Scientist: The target is the bacterial 23S rRNA (guanosine(2251)-2'-O)-methyltransferase RlmB, with this sequence: MLSKRTKRSGARNNRHAQGGGFVAIDQPDLETILSSTENPFLLVLDGVQDPHNLGACLRTADGAGIHAVIAPRNRAVSITETVSRISCGAAENVPFVRVVNIVRTLELLREHGVNLVGTADGAESTSLYEVDFTGPTALVLGAEGKGIRRLTQENCDQVVRIPMLGRVDCLNVSVATGVCLYEALRQRIGHSK

The starting minibinder is: SYEEKVARSQLKIIIENVKNAKHEDSLPLIEAMERMLEEPMTAAQLARELESVLAQYEALGLKSLTARKAIEQMKELIALYRRMAAQ

Folding the sequences together gives this model.
């Protein structure tokens, strides 16, 4: 029989921190999510600064059943009234974990057996559709059009591309999030039975 | 155990990366690693088997990002298997 889904922690998600100690909040909350979820499905946003993009990513994460959205404190827009409104309530439902050091957080995830899958363009990356998302997974996306930063990419276990057939070489980050999360969800729905 | 779960997950990722580097001479190495997932083996046996795979894979001289990640991941997993074998 399949393991039961672990409920997401909620209330802290809808407040932004101003100068606070995210490290203390982040470590206990994230580790609780990891220890209470048999098959974590996580989203890391490294460099999303537009409130409209963040709100859309949160809405998509909620729809895909993401257990936590993780972003660096110094490179991410906070949960604001605008982000909350755009997210259609997702900002208050999906745990949003702001971290001081994204690389250290990726290391923590890997130590818990989470496969870190970054997005990038280029001939050296694997197609999104050839990667196995059925186990513990964190999708790592970066700023629009640039992919993830080199240091973040070096800390991922795999790097994928979304196949692009036209003249445009990148997608808006919220669209890329939707494509990646829902391919992963498609696989995970079939596996979790 | 926890270490066995992590080691198994790491080996699966390595296999995927080697497959995605798309070199025909990797096929026997992929088969060897798949056997490591399927057959009962001690941590010492797993370390020795992966050391052999790593040596042969490095000899292919692949330069892609995917191949380099696989090589570094093999080294890390060998160290994990050796630590497990010492327990």
């Amino acid at each position: 029989m399949l393991s039961k889904r672990t409920k997401r922690s909620g209330a802290r998600n809808n407040r932004h921190a101003q100068g606070g100690g995210f490290v203390a909040i982040d470590q206990p909350d994230l580790e609780t999510i990891l220890s209470s979820t048999e098959n974590p499905f996580l989203l890391v946003l490294d460099g999303v600064q537009d409130p409209h993009n963040l709100g859309a990513c949160l809405r998509t994460a909620d729809g895909a059943g993401i257990h936590a959205v993780i972003a660096p404190r110094n490179r991410a827009v906070s949960i604001t009234e605008t982000v909350s409104r755009i997210s259609c309530g997702a900002a208050e439902n999906v745990p949003f974990v702001r971290v001081v050091n994204i690389v250290r957080t990726l290391e923590l995830l890997r130590e818990h057996g989470v496969n870190l899958v970054g997005t990038a363009d280029g001939a050296e990356s694997t197609s999104l559709y050839e990667v196995d998302f059925t186990g513990p997974t964190a999708l790592v996306l970066g700023a629009e059009g640039k992919g993830i930063r080199r240091l973040t990419q070096e800390n991922c276990d795999q790097v994928v591309r979304i196949p692009m057939l036209g003249r445009v070489d990148c997608l808006n980050v919220s669209v890329a999030t939707g494509v990646c999360l829902y391919e992963a969800l498609r696989q995970r729905i079939g596996h979790s039975k | 155990s926890y270490e066995e779960k992590v080691a198994r997950s790491q080996l699966k990722i390595i296999i995927e990366n080697v497959k995605n580097a798309k070199h025909e001479d990797s096929l026997p190495l992929i088969e060897a690693m798949e056997r490591m997932l399927e057959e009962p083996m001690t941590a010492a046996q797993l370390a020795r088997e992966l050391e052999s795979v790593l040596a042969q894979y490095e000899a292919l001289g692949l330069k892609s990002l995917t191949a380099r990640k696989a090589i570094e991941q093999m080294k890390e997993l060998i160290a994990l298997y050796r630590r497990m074998a010492a327990q």

Colleague: Every structure and binding outcome here is a computed prediction, not a measurement.

Scientist: What happens when the binder's Lys22 changes to Tyr?

Colleague: Lys22 sits in a loop and grazes the target's Glu130. The mutant ranks lower, so the starting design remains our template, the best design so far. The mutant cannot be placed reliably on the target, so contacts offer no explanation, though a positive side chain may suit that acidic neighbor better than an aromatic ring.

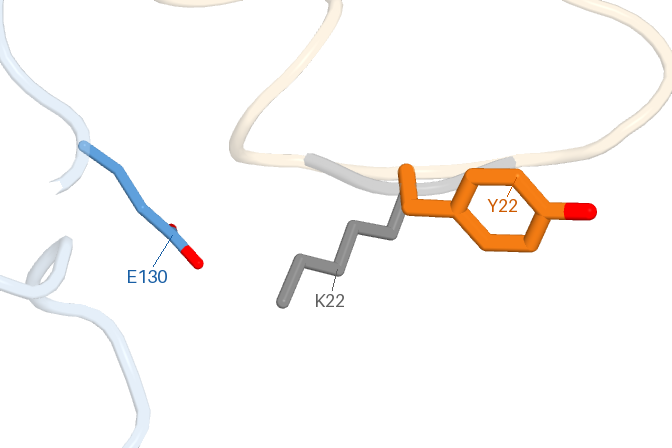
Lys22 to Tyr near the target's Glu130, overlaid on the earlier design's pose, with the old side chain gray, the new one orange and the target's residues blue. The close-ups each come from a single predicted structure, whose polar contacts are dashed; a bond that most other predictions lack is treated as absent in the text.

Scientist: How about Ser9 to Asn together with Glu16 to Gln?

Colleague: Both lie in the binder's helix 1. Ser9 brushes the target's Gly113, and Glu16 lightly contacts its Glu130, Asp132 and Gln158. The pair is predicted to boost binding greatly and becomes the template. Asn9 rests against the target's Gly113 and Pro136, while Gln16 hydrogen-bonds to the Glu130 backbone. Elsewhere some contacts go and others appear, including a salt bridge from binder Lys5 to target Glu38. Removing a negative charge beside two acids plausibly helps, but neither change can be credited alone.

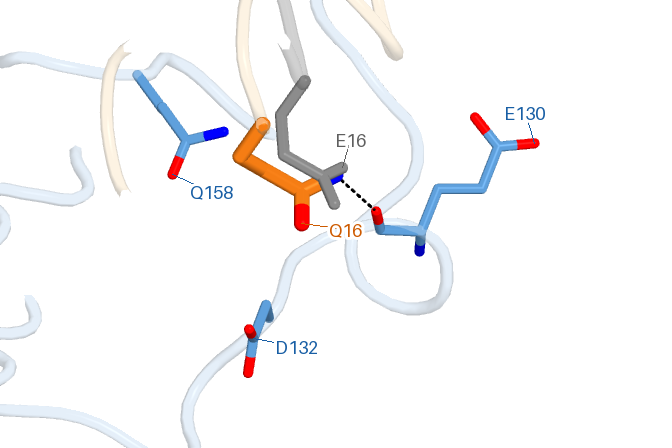
Glu16 to Gln, with the target's Glu130, Asp132 and Gln158.

Scientist: And Gln16 to Asn with Gln73 to Asp?

Colleague: Gln16 has that backbone bond, and Gln73, in the binder's helix 4, hydrogen-bonds to the target's Asp157. This mutant is expected to reduce affinity, so the template stays. The shorter Asn16 holds no steady contact, and Asp73 puts a negative charge beside Asp157. Lost reach, repulsion or both could be responsible.

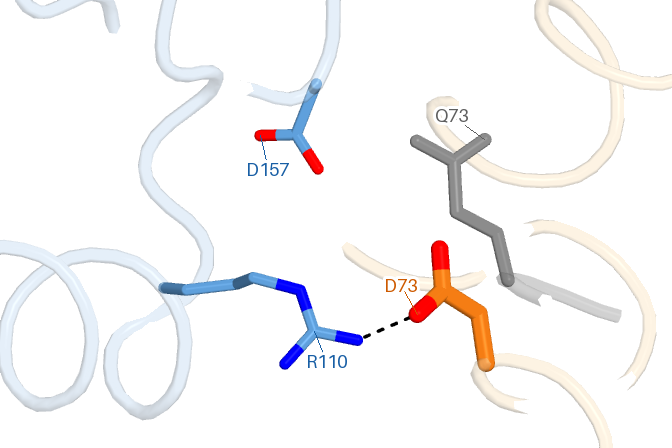
Gln73 to Asp, with the target's Arg110 and Asp157.

Scientist: What about Asn20 to Arg plus Leu65 to Tyr?

Colleague: Asn20, in helix 1, skims the target's Thr126, Glu130 and Gln158. Leu65, in helix 4, lies against the target's Glu124 and hydrogen-bonds to it through its own backbone. Together the changes are predicted to destabilize the complex severely, and both are dropped. No dependable binding arrangement emerges. Two larger side chains might crowd the interface, but there are no contacts to confirm that.

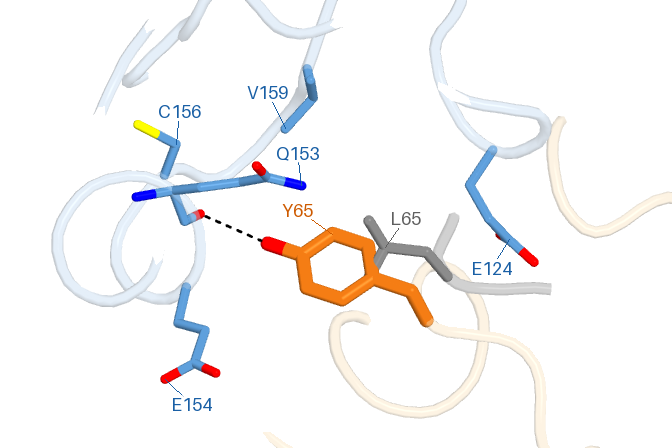
Leu65 to Tyr, with the target's Glu124, Gln153, Glu154, Cys156 and Val159.

Scientist: What does Leu80 to Arg do?

Colleague: Leu80, in helix 4, has no lasting contact with the target. The change is expected to help, and it joins the template. Arg80 hydrogen-bonds to the backbone of the target's Glu111. That bond may contribute, or a polar side chain may simply suit this spot better than a leucine with no partner on the target.

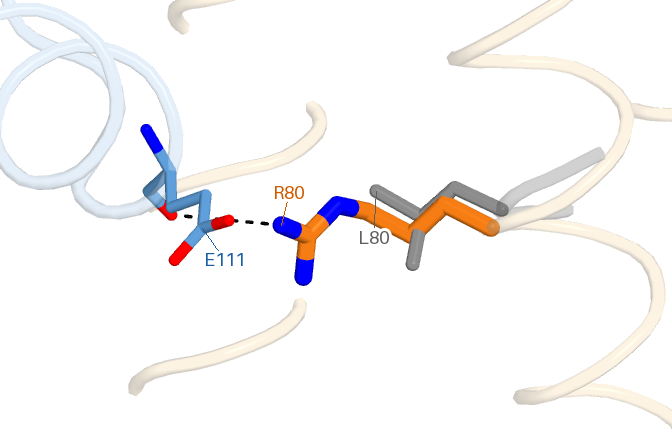
Leu80 to Arg, with the target's Glu111.

Scientist: Suppose we change Tyr2 to Arg.

Colleague: Tyr2, at the start of helix 1, lies against the target's Ser35 and His112 and hydrogen-bonds to that histidine. The mutant ranks far lower, so Tyr2 stays. Arg2 only brushes those two residues. In this template, the ring's packing seems to matter more than the hydrogen bonds gained elsewhere.

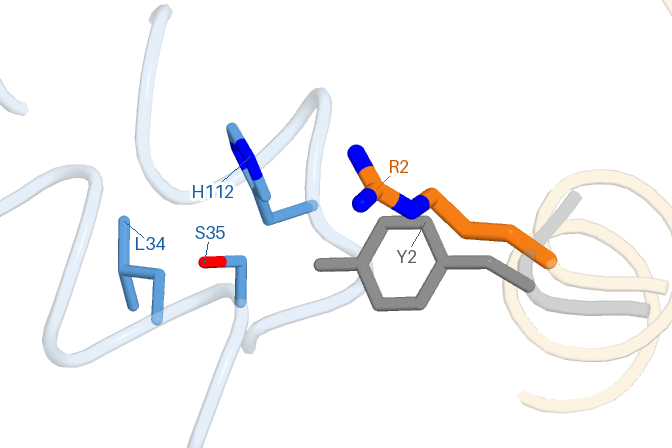
Tyr2 to Arg, with the target's Leu34, Ser35 and His112.

Scientist: And Tyr2 to Glu?

Colleague: Starting from the same tyrosine contacts with Ser35 and His112, this change is predicted to diminish binding and is set aside. Glu2 has no steady hold on the target, and the binder's Lys5, Gln10 and Arg80 lose hydrogen bonds to the target's backbone. A flexible, charged side chain probably cannot supply the ring's broad contact surface.

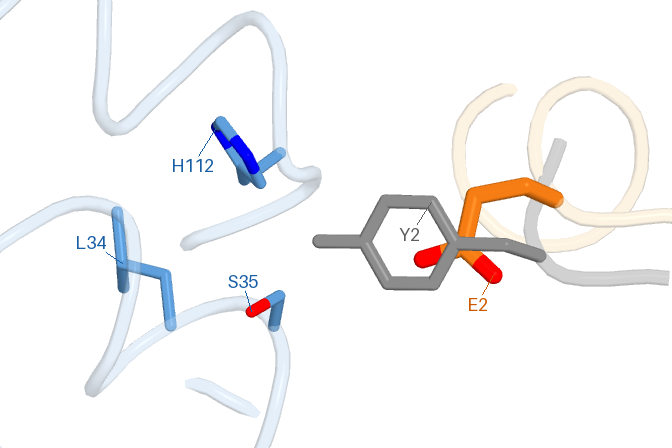
Tyr2 to Glu, with the target's Leu34, Ser35 and His112.

Scientist: How does Lys69 to Arg fare?

Colleague: Lys69, in helix 4, hydrogen-bonds to the backbone of the target's Glu154 and Cys156. Predicted affinity is about the same, and the template keeps lysine. Arg69 sits near the target's Arg110, another positive charge. The contacts don't explain why that exchange is tolerated.

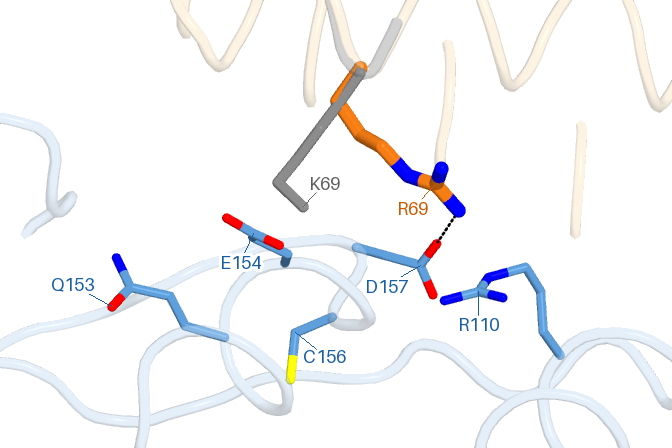
Lys69 to Arg, with the target's Arg110, Glu154 and Cys156 among the residues drawn.

Scientist: What about Gln73 to Arg?

Colleague: Gln73 hydrogen-bonds to the target's Asp157. Arginine is predicted to stabilize the complex and is carried forward. It forms a salt bridge with Asp157, packs against that residue and the target's Arg110, and hydrogen-bonds to the target's backbone at Arg110 and Val114. The binder's Gln16 also gains contact with target Asp132. Arginine's reach, charge and hydrogen-bond donors apparently outweigh any repulsion from Arg110.

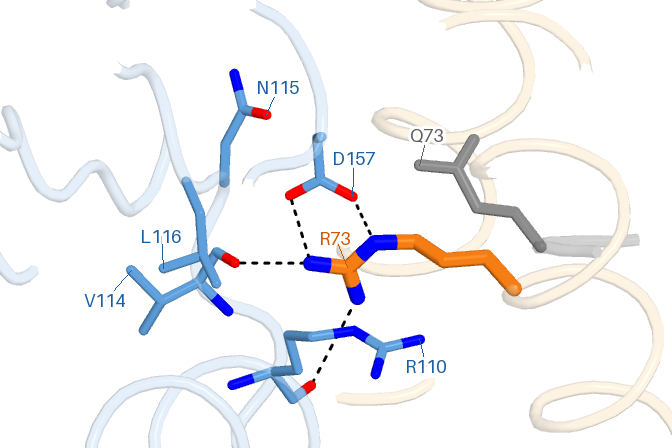
Gln73 to Arg, with the target's Arg110, Val114, Asn115, Leu116 and Asp157.

Scientist: Then Asn20 to Asp with Arg73 to Asn?

Colleague: Asn20 now hydrogen-bonds to the target's Gln158, and Arg73 holds the network just described. The pair is expected to reduce affinity sharply, so neither change is kept. Asp20 still bonds to Gln158, but Asn73 manages only a hydrogen bond to target Asp157. Losing the arginine network is a likely cause, although a new acid near the target's Glu130 could add to the cost.

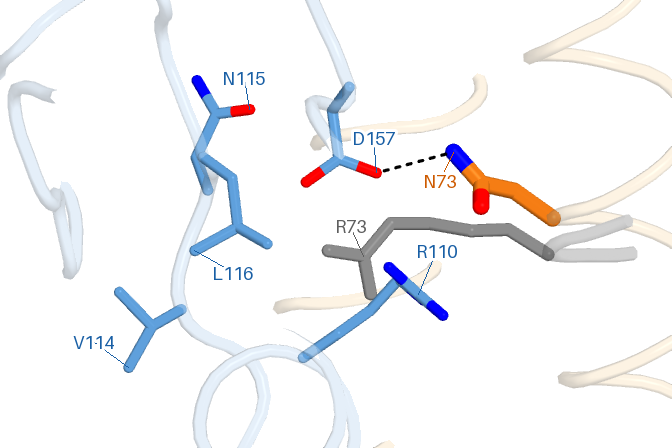
Arg73 to Asn, with the target's Arg110, Val114, Asn115, Leu116 and Asp157.

Scientist: What does Asn20 to Leu give?

Colleague: Asn20 again starts with its bond to target Gln158. This mutant ranks higher and becomes the template. Leu20 settles against the target's Glu130. The binder's Leu65 gains packing with target Glu124 and Val159, and its Lys5 forms a salt bridge with target Glu38, though its Gln16 loses a bond to Gln158. Even glutamate has a nonpolar stretch in its side chain, which may give leucine a surface to rest on.

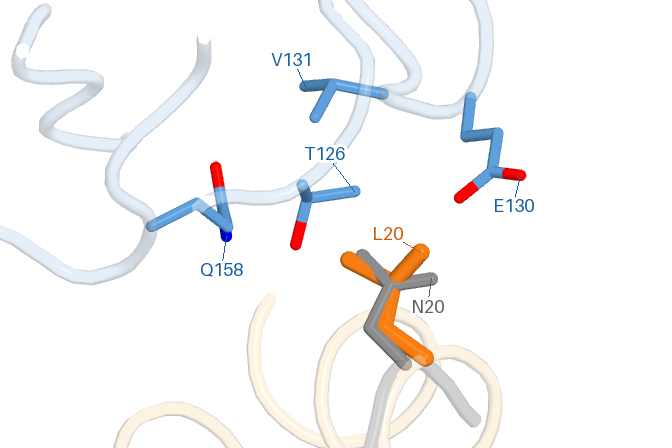
Asn20 to Leu, with the target's Thr126, Glu130, Val131 and Gln158.

Scientist: And Lys5 to Leu?

Colleague: Lys5, in helix 1, packs and pairs its charge with the target's Glu38, and bonds to the target's backbone at Thr37 and Glu38. Predicted binding hardly moves, so the template is unchanged. Leu5 merely grazes Glu38. The lysine's polar contacts may bring little net benefit because water competes for them.

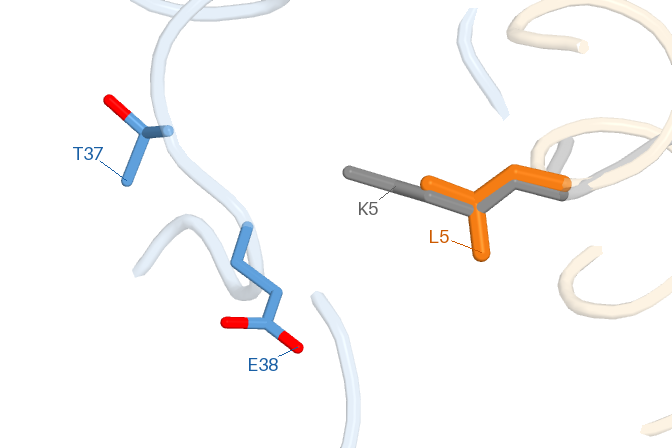
Lys5 to Leu, with the target's Thr37 and Glu38.

Scientist: How about Asn9 to Leu?

Colleague: Asn9 rests against the target's Gly113 and Pro136. The mutant ranks about level, and Asn9 stays. Leu9 covers the same two residues, which suggests that filling this space matters more than polarity.

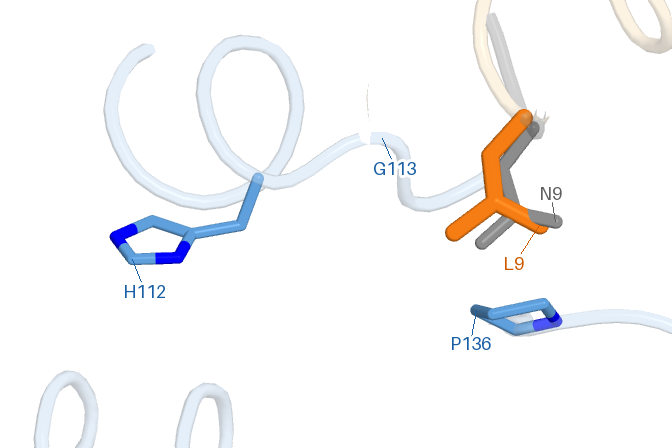
Asn9 to Leu, with the target's His112, Gly113 and Pro136.

Scientist: What happens with Arg73 to Gln?

Colleague: Arg73 has its salt bridge to the target's Asp157 and its bonds to the backbone of Arg110 and Val114. Going back to glutamine is expected to hurt, so arginine remains. Gln73 makes just a hydrogen bond to Asp157, and binder Leu65 loses its packing with target Val159. As a single change, this supports the inference that arginine's wider network matters.

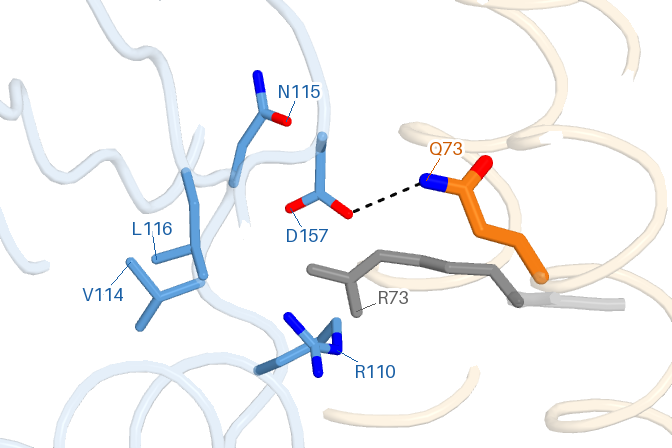
Arg73 to Gln, with the target's Arg110, Val114, Asn115, Leu116 and Asp157.

Scientist: And Leu65 to Tyr on its own?

Colleague: Leu65 lies against the target's Glu124 and Val159, with its backbone bonded to Glu124. The complex is predicted to be about as stable, and leucine is retained. Tyr65 contacts both residues, adds the target's Gln158, and hydrogen-bonds to the target's backbone at Gln153 and Cys156. Those extra contacts bring no evident gain. Since tyrosine fits here, Arg20 or the combination may explain the earlier double mutant's fall, though that template was different.

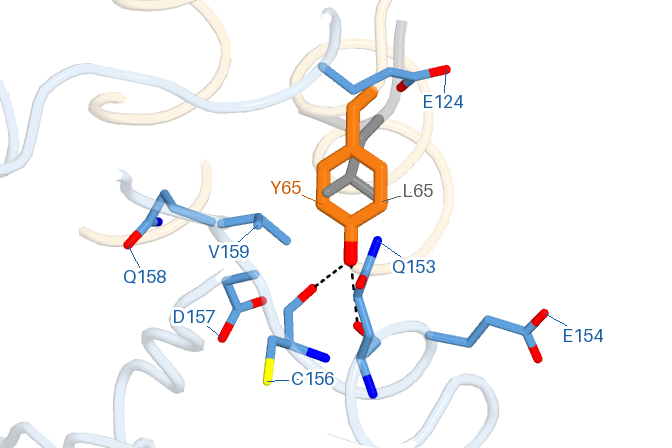
Leu65 to Tyr, with target residues including Glu124, Gln153, Cys156, Gln158 and Val159.

Scientist: What does Tyr2 to Arg do in this template?

Colleague: Tyr2 still lies against the target's Ser35 and His112 and bonds to the histidine. This time expected affinity is essentially unchanged, and the template keeps tyrosine. Arg2 hydrogen-bonds to His112, and binder Arg68 gains a salt bridge with target Glu154. Those contacts may compensate, or Arg73 and Leu20 may make the ring less necessary. A change's cost can depend on the rest of the design.

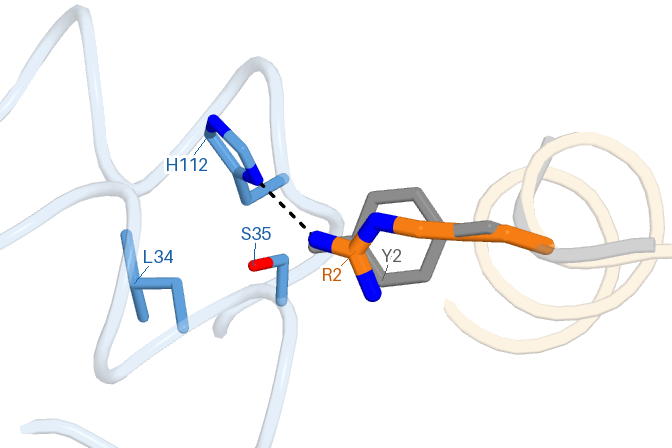
Tyr2 to Arg, with the target's Leu34, Ser35 and His112.

Scientist: And Arg80 to Asp?

Colleague: Arg80 hydrogen-bonds to the backbone of the target's Glu111. The change is expected to make little difference, so Arg80 stays. Asp80 has no steady target contact, while binder Arg68 again pairs with target Glu154. The Glu111 bond seems dispensable here, and the earlier gain may have come partly from replacing leucine with something polar.

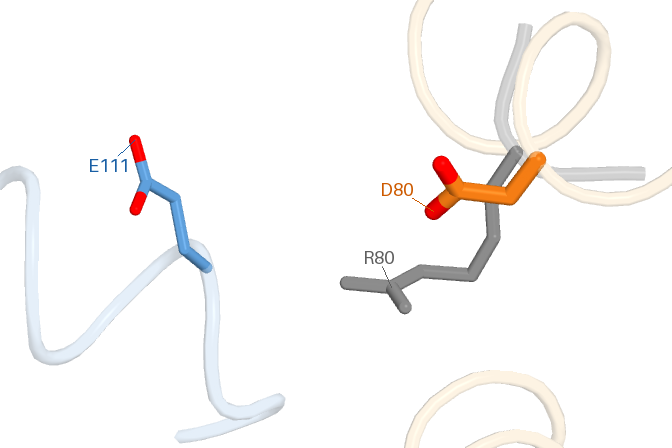
Arg80 to Asp, with the target's Glu111.

Scientist: Which design is best overall?

Colleague: The current template, which ranks far higher than the start and has a confidently predicted interface. It carries Ser9 to Asn, Glu16 to Gln, Asn20 to Leu, Gln73 to Arg and Leu80 to Arg: SYEEKVARNQLKIIIQNVKLAKHEDSLPLIEAMERMLEEPMTAAQLARELESVLAQYEALGLKSLTARKAIERMKELIARYRRMAAQ

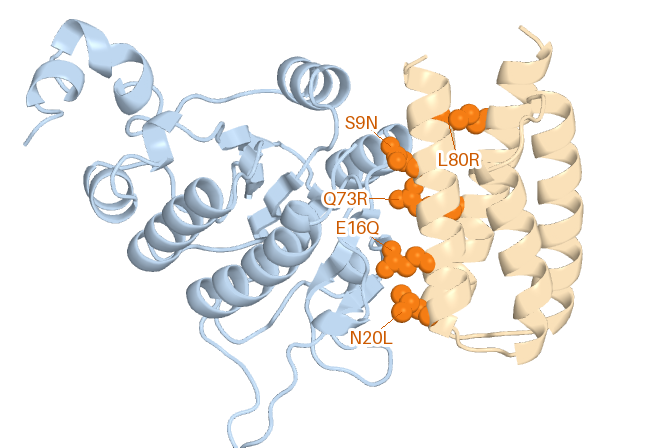
The whole final complex, with the target pale blue, the binder pale orange and the side chains that differ from the start as orange spheres.

Scientist: So what does this target want from a binder?

Colleague: The predictions favor helices 1 and 4 meeting a largely acidic surface with hydrogen-bond donors for its exposed backbone, plus some nonpolar packing. The best-supported choice is arginine at binder position 73, reaching the target's Asp157 and the backbone of Arg110 and Val114. Leucine is favored at binder position 20, against target Glu130. The binder's Gln16 and Asn9 are favored as a pair, with leucine serving about as well at 9.

On the binder, tyrosine is the safest choice at position 2, against target His112, though its importance varies with the template. Position 80 appears to prefer a polar residue, while Leu5, Tyr65 and Arg69 are each tolerated without gain. The predictions argue against tyrosine at 22, glutamate at 2 and shorter side chains at 73. More tentatively, since the evidence comes from paired changes, they disfavor shortening Gln16, combining Arg20 with Tyr65, and placing acids at 16, 20 or 73, close to the target's own negative charges.